Researcher: The target is a bacterial DUF3791 domain-containing protein.

Target sequence: MNANPILLQKKYARVIEAFAQKAGLTLDNALDYFYHSEVYRLVREGVSDMHCMSDAYLADELMEEYQNG

Starting minibinder: MSEEEEEIEEALEALQEAFRKAIVLLILATRHGEDKEEVKRMAKKVISKAFPAIEEYAGDPEARKKVEEVFEEDIEYLEAVLEEIFEEEEEEQ

Predicted starting complex, target first:
């Protein structure tokens, strides 16, 4: 519910930072890409407890989606 | 549940998503050197865009009260995030 939304938002910020660095994107572009990505959709929908995955794992998945899409 | 209640609930969900995205944007902007006034201006811009859409969608003063009640916690979270981030910057100085 609303019990620790700050922790989740901080996690998303870390994932976006790592992705932007890997992809050579600005933070604005990386943020926009993340929120339209399949990775975000899976995390948001709770598929296979994706929210429990490490920041590095999610950033790598996002980078793979970016390179293949 | 009535069609009106479903529409209001969907609008509130979309607004909460937008608000949470704004929090992530504010965290990133603060960590990467945006000044405090610019971060505040961005937050106000996101919030001000959300409220007119709900009023237009609902057209009901009671829906407005529900929005204010829902967002009271989100505003507290925003304030807490800003205080935590600015405290970290002061420690590094």
């Amino acid at each position: 519910m609303n019990a620790n939304p700050i922790l989740l938002q901080k996690k998303y910020a870390r994932v976006i930072e790592a992705f932007a660095q890997k992809a050579g994107l600005t933070l604005d572009n990386a943020l926009d890409y993340f929120y339209h990505s399949e990775v975000y959709r899976l995390v948001r929908e709770g598929v296979s407890d994706m929210h429990c995955m490490s920041d590095a794992y999610l950033a790598d998945e996002l980078m793979e989606e970016y390179q293949n899409g | 549940m009535s069609e009106e209640e479903e529409e209001i609930e969907e609008a509130l969900e979309a607004l909460q998503e937008a608000f949470r995205k704004a929090i992530v944007l504010l965290i990133l902007a603060t960590r990467h050197g945006e000044d405090k006034e610019e971060v505040k201006r961005m937050a106000k811009k996101v919030i001000s865009k959300a409220f007119p859409a709900i009023e237009e969608y609902a057209g009901d003063p009671e829906a407005r009260k529900k929005v204010e009640e829902v967002f009271e916690e989100d505003i507290e979270y925003l304030e807490a995030v800003l205080e935590e981030i600015f405290e970290e910057e002061e420690e590094e100085q």

All structures and binding effects discussed here are computed predictions rather than measurements.

What happens when the binder has leucine in place of Val24 and glutamine in place of Arg31?

Modeller: Predicted affinity decreases. Val24 rests against the target's Gln9 and Ala13, and Arg31 forms a salt bridge with its Glu17. The mutant has no reliable docking position, so crowding by leucine and loss of the charge pair are only possible explanations.

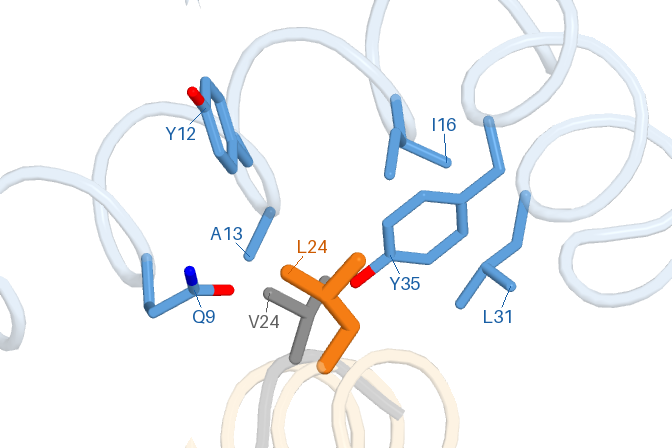
Leucine in place of Val24 near target Gln9 and Ala13, with the old side chain gray, the new one orange and target residues blue. Here and below, any dashes link polar atoms that lie close in one sampled model; the description keeps to bonds found in a majority of the models.

Researcher: And serine in place of Arg20, lysine in place of Met42 and glutamate in place of Ala80?

Modeller: The modelled interaction gets stronger, making this the baseline. Arg20 only leans on the target's Gln9, whereas the small serine hydrogen-bonds to both Gln9 and Tyr35. Lys42, on the second helix, gains a salt bridge with target Asp28, while Glu80 makes no lasting contact. The new polar links may share the credit.

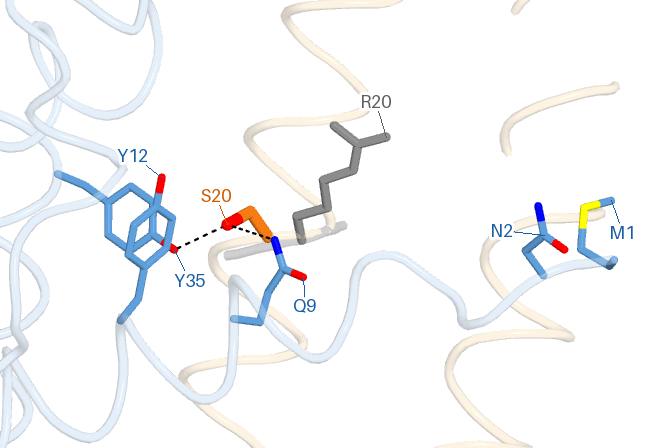
Serine in place of Arg20, with target Gln9, Tyr12 and Tyr35.

Researcher: What about tyrosine in place of Lys21 and threonine in place of Val24?

Modeller: Predicted affinity increases, and both mutations are kept. Lys21 touches only Tyr35 on the target, but the broad ring also covers Leu31 and Asp32. Threonine is about valine's size and retains most of its packing, while its hydroxyl allows a hydrogen bond to target Tyr35. Either mutation could be responsible.

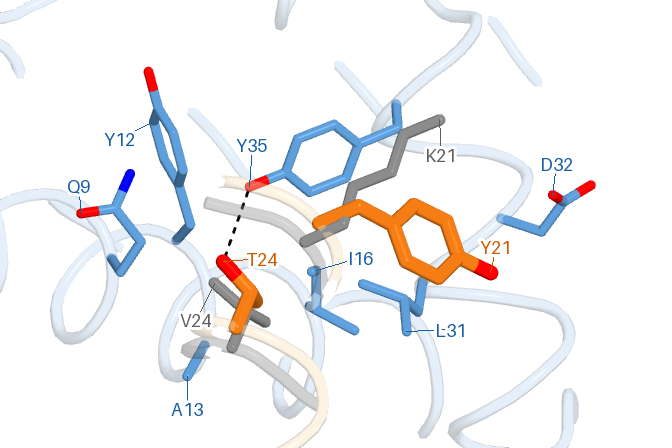
Tyrosine in place of Lys21 and threonine in place of Val24, with target Leu31, Asp32 and Tyr35.

Researcher: How does the binder fare with aspartate in place of Glu17 and isoleucine in place of Val81?

Modeller: Predicted affinity is essentially unchanged, so the baseline stays. The shorter acid preserves the salt bridge to target Arg44 and adds a hydrogen bond to Tyr40. Isoleucine, on the third helix, meets target Ile6 just as valine does.

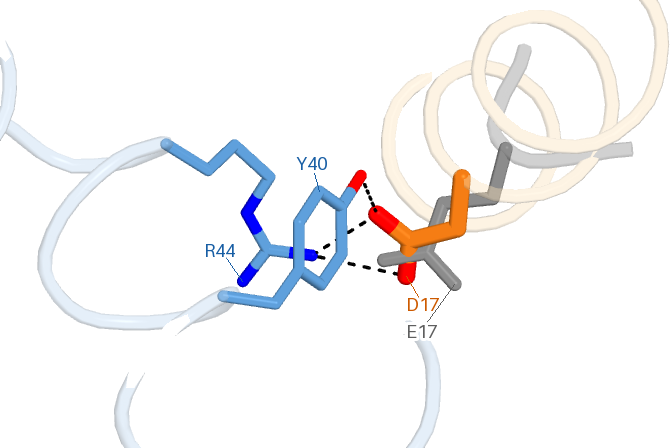
Aspartate in place of Glu17, with target Tyr40 and Arg44.

Researcher: Suppose it has isoleucine in place of Thr24, tyrosine in place of Val81 and lysine in place of Glu84.

Modeller: The modelled interaction gets weaker. Isoleucine has no hydroxyl to bond with target Tyr35, and the binder's Ser20 loses its hold on that residue too, which plausibly explains the decline. Tyr81 still meets target Ile6, and neither side chain at 84 makes steady contact.

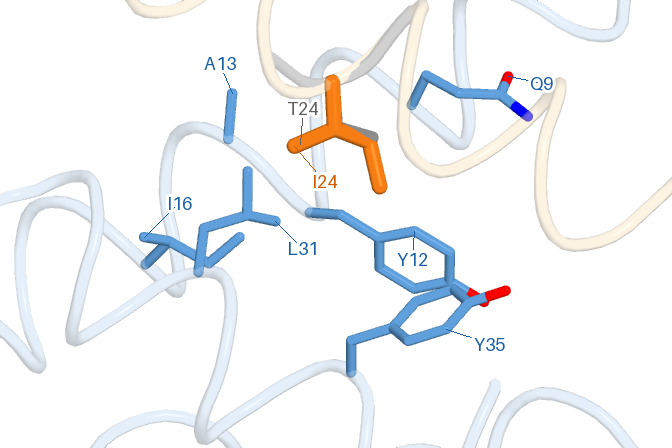
Isoleucine in place of Thr24, with target Tyr12, Leu31 and Tyr35.

Researcher: What comes of valine in place of Tyr21 and tyrosine in place of Leu25?

Modeller: Predicted affinity decreases. Valine reaches only the target's Tyr35, giving up Leu31 and Asp32, and binder Ser20 lets go of Tyr35. Tyr25 stays on target Leu31 and adds a hydrogen bond to Asp28, apparently too little compensation.

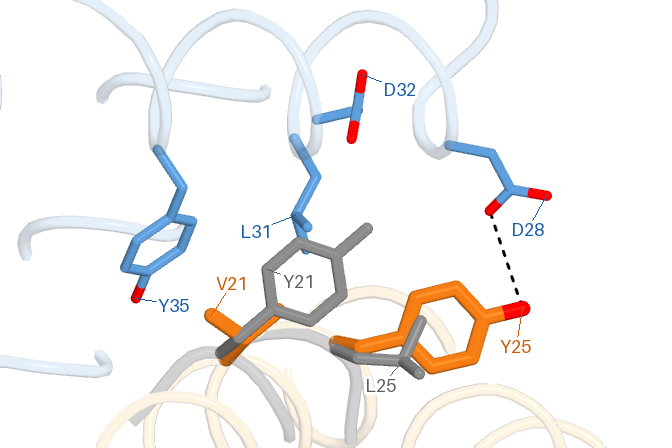
Valine in place of Tyr21 and tyrosine in place of Leu25, with target Asp28, Leu31, Asp32 and Tyr35.

Researcher: And aspartate in place of Glu17, now with alanine in place of Leu82?

Modeller: This pair makes the modelled interaction stronger and joins the baseline. Asp17 again engages the target's Tyr40 and Arg44. Position 82 has no steady target contact, but nearby Ile85 now touches target Ile6. Since the earlier aspartate mutant was neutral, alanine may contribute indirectly.

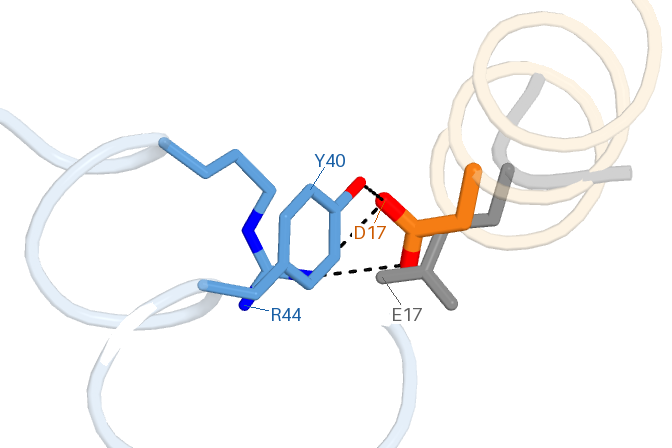
Aspartate in place of Glu17, beside target Tyr40 and Arg44.

Researcher: What about alanine in place of both Leu25 and Glu91?

Modeller: Predicted affinity decreases. Leu25 packs against target Leu31, which alanine scarcely reaches, and binder Tyr21 slips off target Asp32. Position 91 makes no steady contact, so lost hydrophobic packing is the likelier cause.

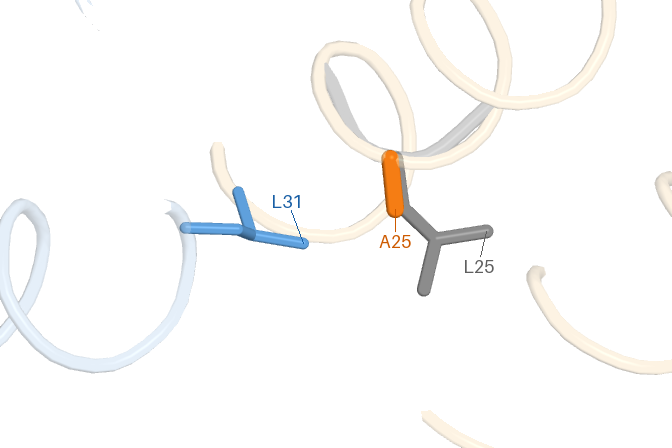
Alanine in place of Leu25, with target Leu31.

Researcher: How about tyrosine in place of Thr24 and valine in place of Ile27?

Modeller: The modelled interaction gets much weaker. Thr24 nestles among the target's Tyr12, Ala13, Leu31 and Tyr35, and Ile27 lies across its Gln9, Lys10 and Ala13. The mutant cannot be placed confidently. A ring probably overfills the space at 24, though shortening Ile27 may also hurt.

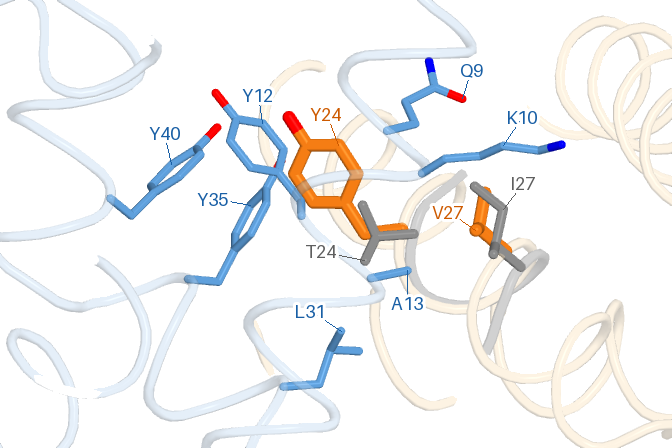
Tyrosine in place of Thr24 and valine in place of Ile27, with target Gln9, Lys10, Tyr12, Ala13, Leu31 and Tyr35.

Researcher: What follows from tryptophan in place of Leu25 and glutamate in place of Tyr77?

Modeller: Predicted affinity decreases sharply. Tryptophan still contacts target Leu31, and glutamate gives up only Tyr77's faint touch on target Pro5 and Ile6. The contacts don't explain so large a drop.

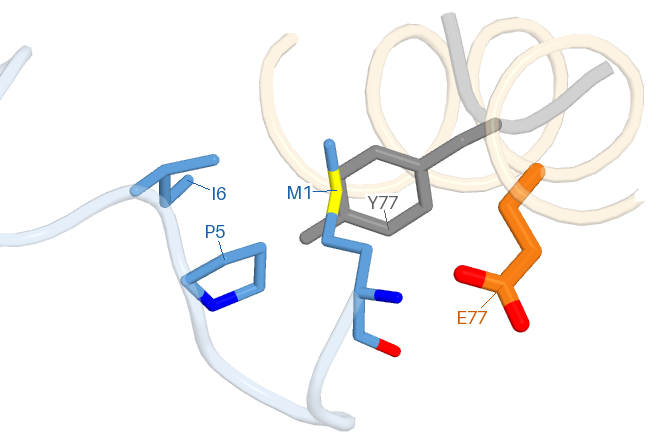
Glutamate in place of Tyr77, with target Met1, Pro5 and Ile6.

Researcher: And alanine in place of both Tyr77 and Glu92?

Modeller: The modelled interaction gets stronger, and both alanines carry forward. Neither holds on to the target, so the contacts offer no reason, although alanine generally suits helices. Tyr77's ring appears dispensable, which suggests the previous drop came from tryptophan or the added charge.

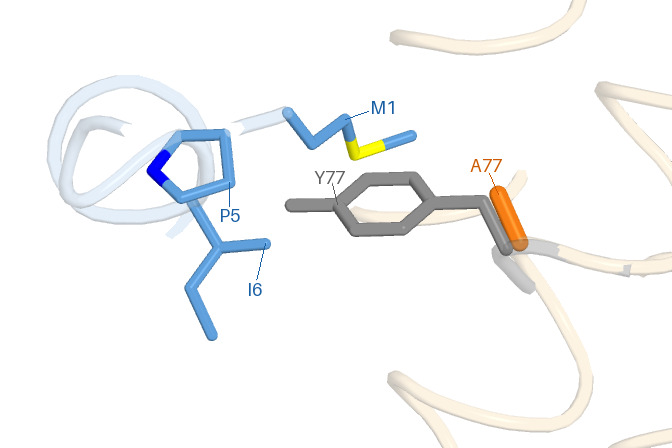
Alanine in place of Tyr77, with target Met1, Pro5 and Ile6.

Researcher: Suppose it has tyrosine in place of Leu28, arginine in place of His32 and isoleucine in place of Glu88.

Modeller: Predicted affinity decreases. Tyr28 hydrogen-bonds to the backbone of target Ala13 but leaves Leu31. His32's hydrogen bond to target Glu17 disappears, as does Glu88's salt bridge to target Lys10. The binder's Tyr21 and Thr24 also lose contacts, so the damage may have several sources.

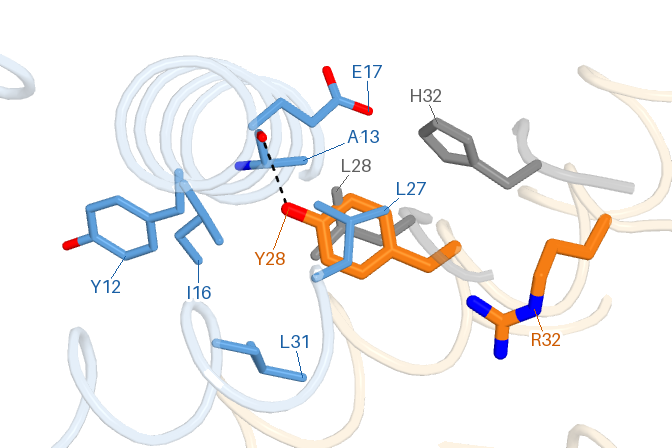
Tyrosine in place of Leu28 and arginine in place of His32, with target Ala13, Glu17, Leu27 and Leu31.

Researcher: What about leucine in place of Phe19, glycine in place of Leu28 and histidine in place of Glu88?

Modeller: The modelled interaction gets far weaker, and no dependable complex emerges. Leu28 covers the target's Ala13, Ile16, Glu17 and Leu31, so glycine would leave a gap and might loosen the helix. Histidine removes the acid facing target Lys10, and Phe19, without steady target contact, could matter for folding.

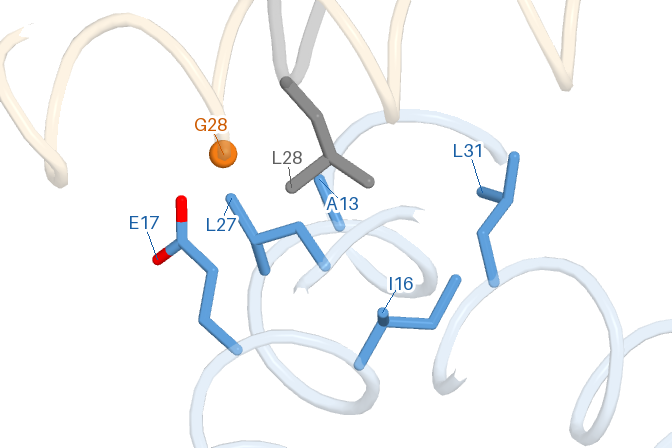
Glycine in place of Leu28, with target Ala13, Ile16, Glu17 and Leu31.

Researcher: And proline in place of Glu4 with isoleucine in place of Val81?

Modeller: Predicted affinity increases, giving a new baseline. Isoleucine keeps valine's contact with target Ile6, and position 4 stays off the interface. Proline can suit the start of a helix, but the contacts don't account for the gain, and the earlier Ile81 mutant was neutral.

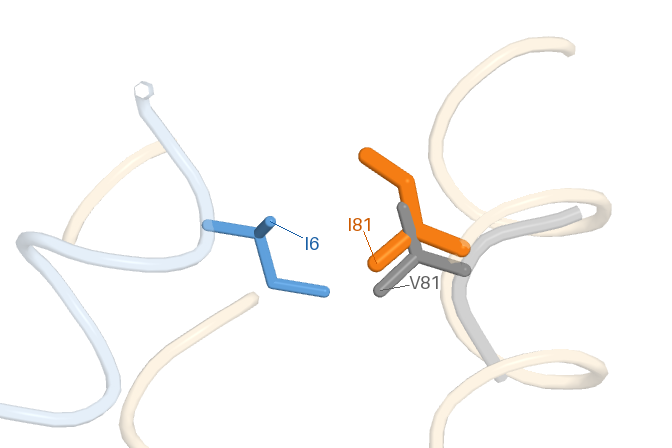
Isoleucine in place of Val81, with target Ile6.

Researcher: What happens with arginine in place of Glu3 and serine in place of Asp17?

Modeller: The modelled interaction holds about steady, and the baseline stands. Serine keeps the hydrogen bond to target Tyr40 but loses the salt bridge to Arg44, suggesting that this bridge is not essential. Position 3, in a loop, has no steady contact either way.

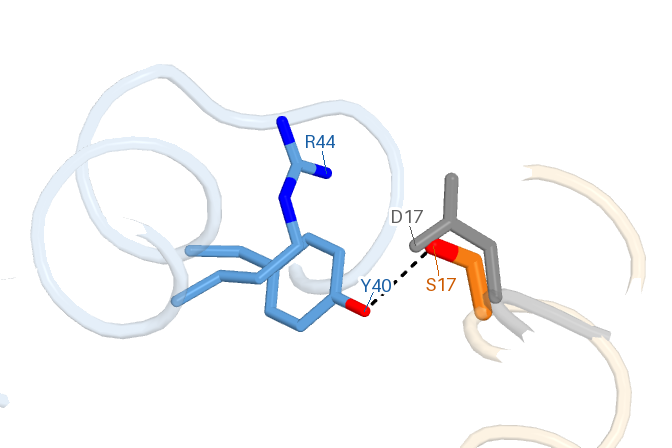
Serine in place of Asp17, with target Tyr40 and Arg44.

Researcher: And proline in place of Ser20, isoleucine in place of Leu28 and leucine in place of Ile85?

Modeller: Predicted affinity decreases. Proline forfeits serine's hydrogen bonds to target Gln9 and Tyr35 and may distort the helix, as binder Asp17 also loses target Tyr40 and Arg44. Ile28 trades the target's Glu17 and Leu31 for Leu27, while Leu85 merely grazes its Ile6 and Lys10.

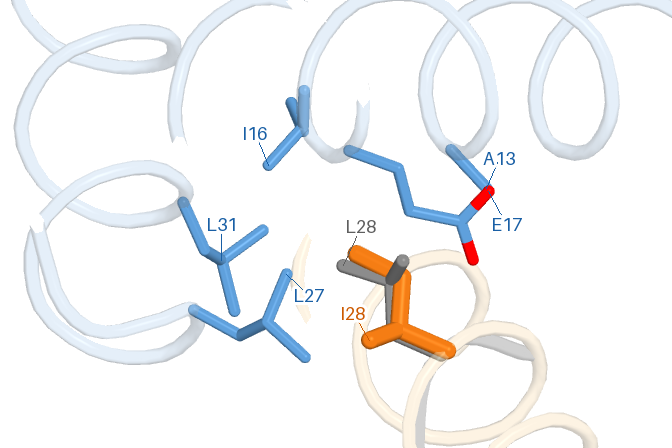
Isoleucine in place of Leu28, with target Ala13, Ile16, Glu17, Leu27 and Leu31.

Researcher: Which design is best overall?

Modeller: The baseline that gained Pro4 and Ile81. Its interface is confidently modelled, and its predicted affinity is far above the starting design's.

Final sequence: MSEPEEEIEEALEALQDAFSYAITLLILATRHGEDKEEVKRKAKKVISKAFPAIEEYAGDPEARKKVEEVFEEDIEALEEIAEEIFEEEEEAQ

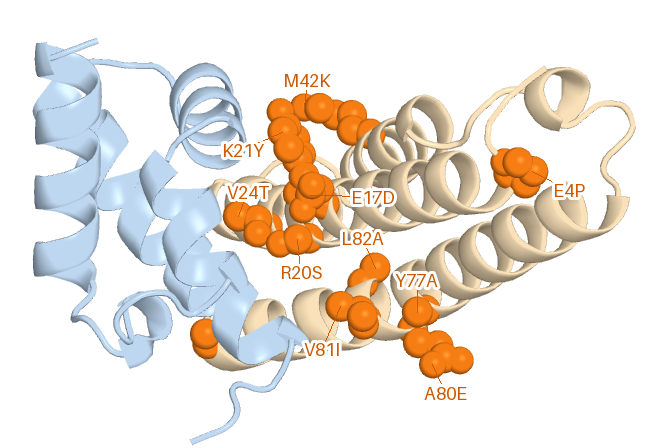
The final complex, target pale blue and binder pale orange, with side chains that differ from the start as orange spheres.

Researcher: What does this target want from a binder?

Modeller: Mutations always came in groups, so individual roles are inferred. The predictions favor a first helix with small hydroxyl side chains at 20 and 24 bonding to target Tyr35, an aromatic ring at 21, and medium hydrophobic residues at 25, 27 and 28 covering the target's Ala13, Ile16 and Leu31.

Around that core, they favor Arg31 and His32 facing target Glu17, and a hydrogen-bonding residue at 17 for target Tyr40. The third helix contributes Ile81 against target Ile6 and Glu88 against target Lys10. The predictions argue against anything larger than threonine at 24, proline at 20, and either shrinking the leucines at 25 and 28 or replacing them with bulky rings.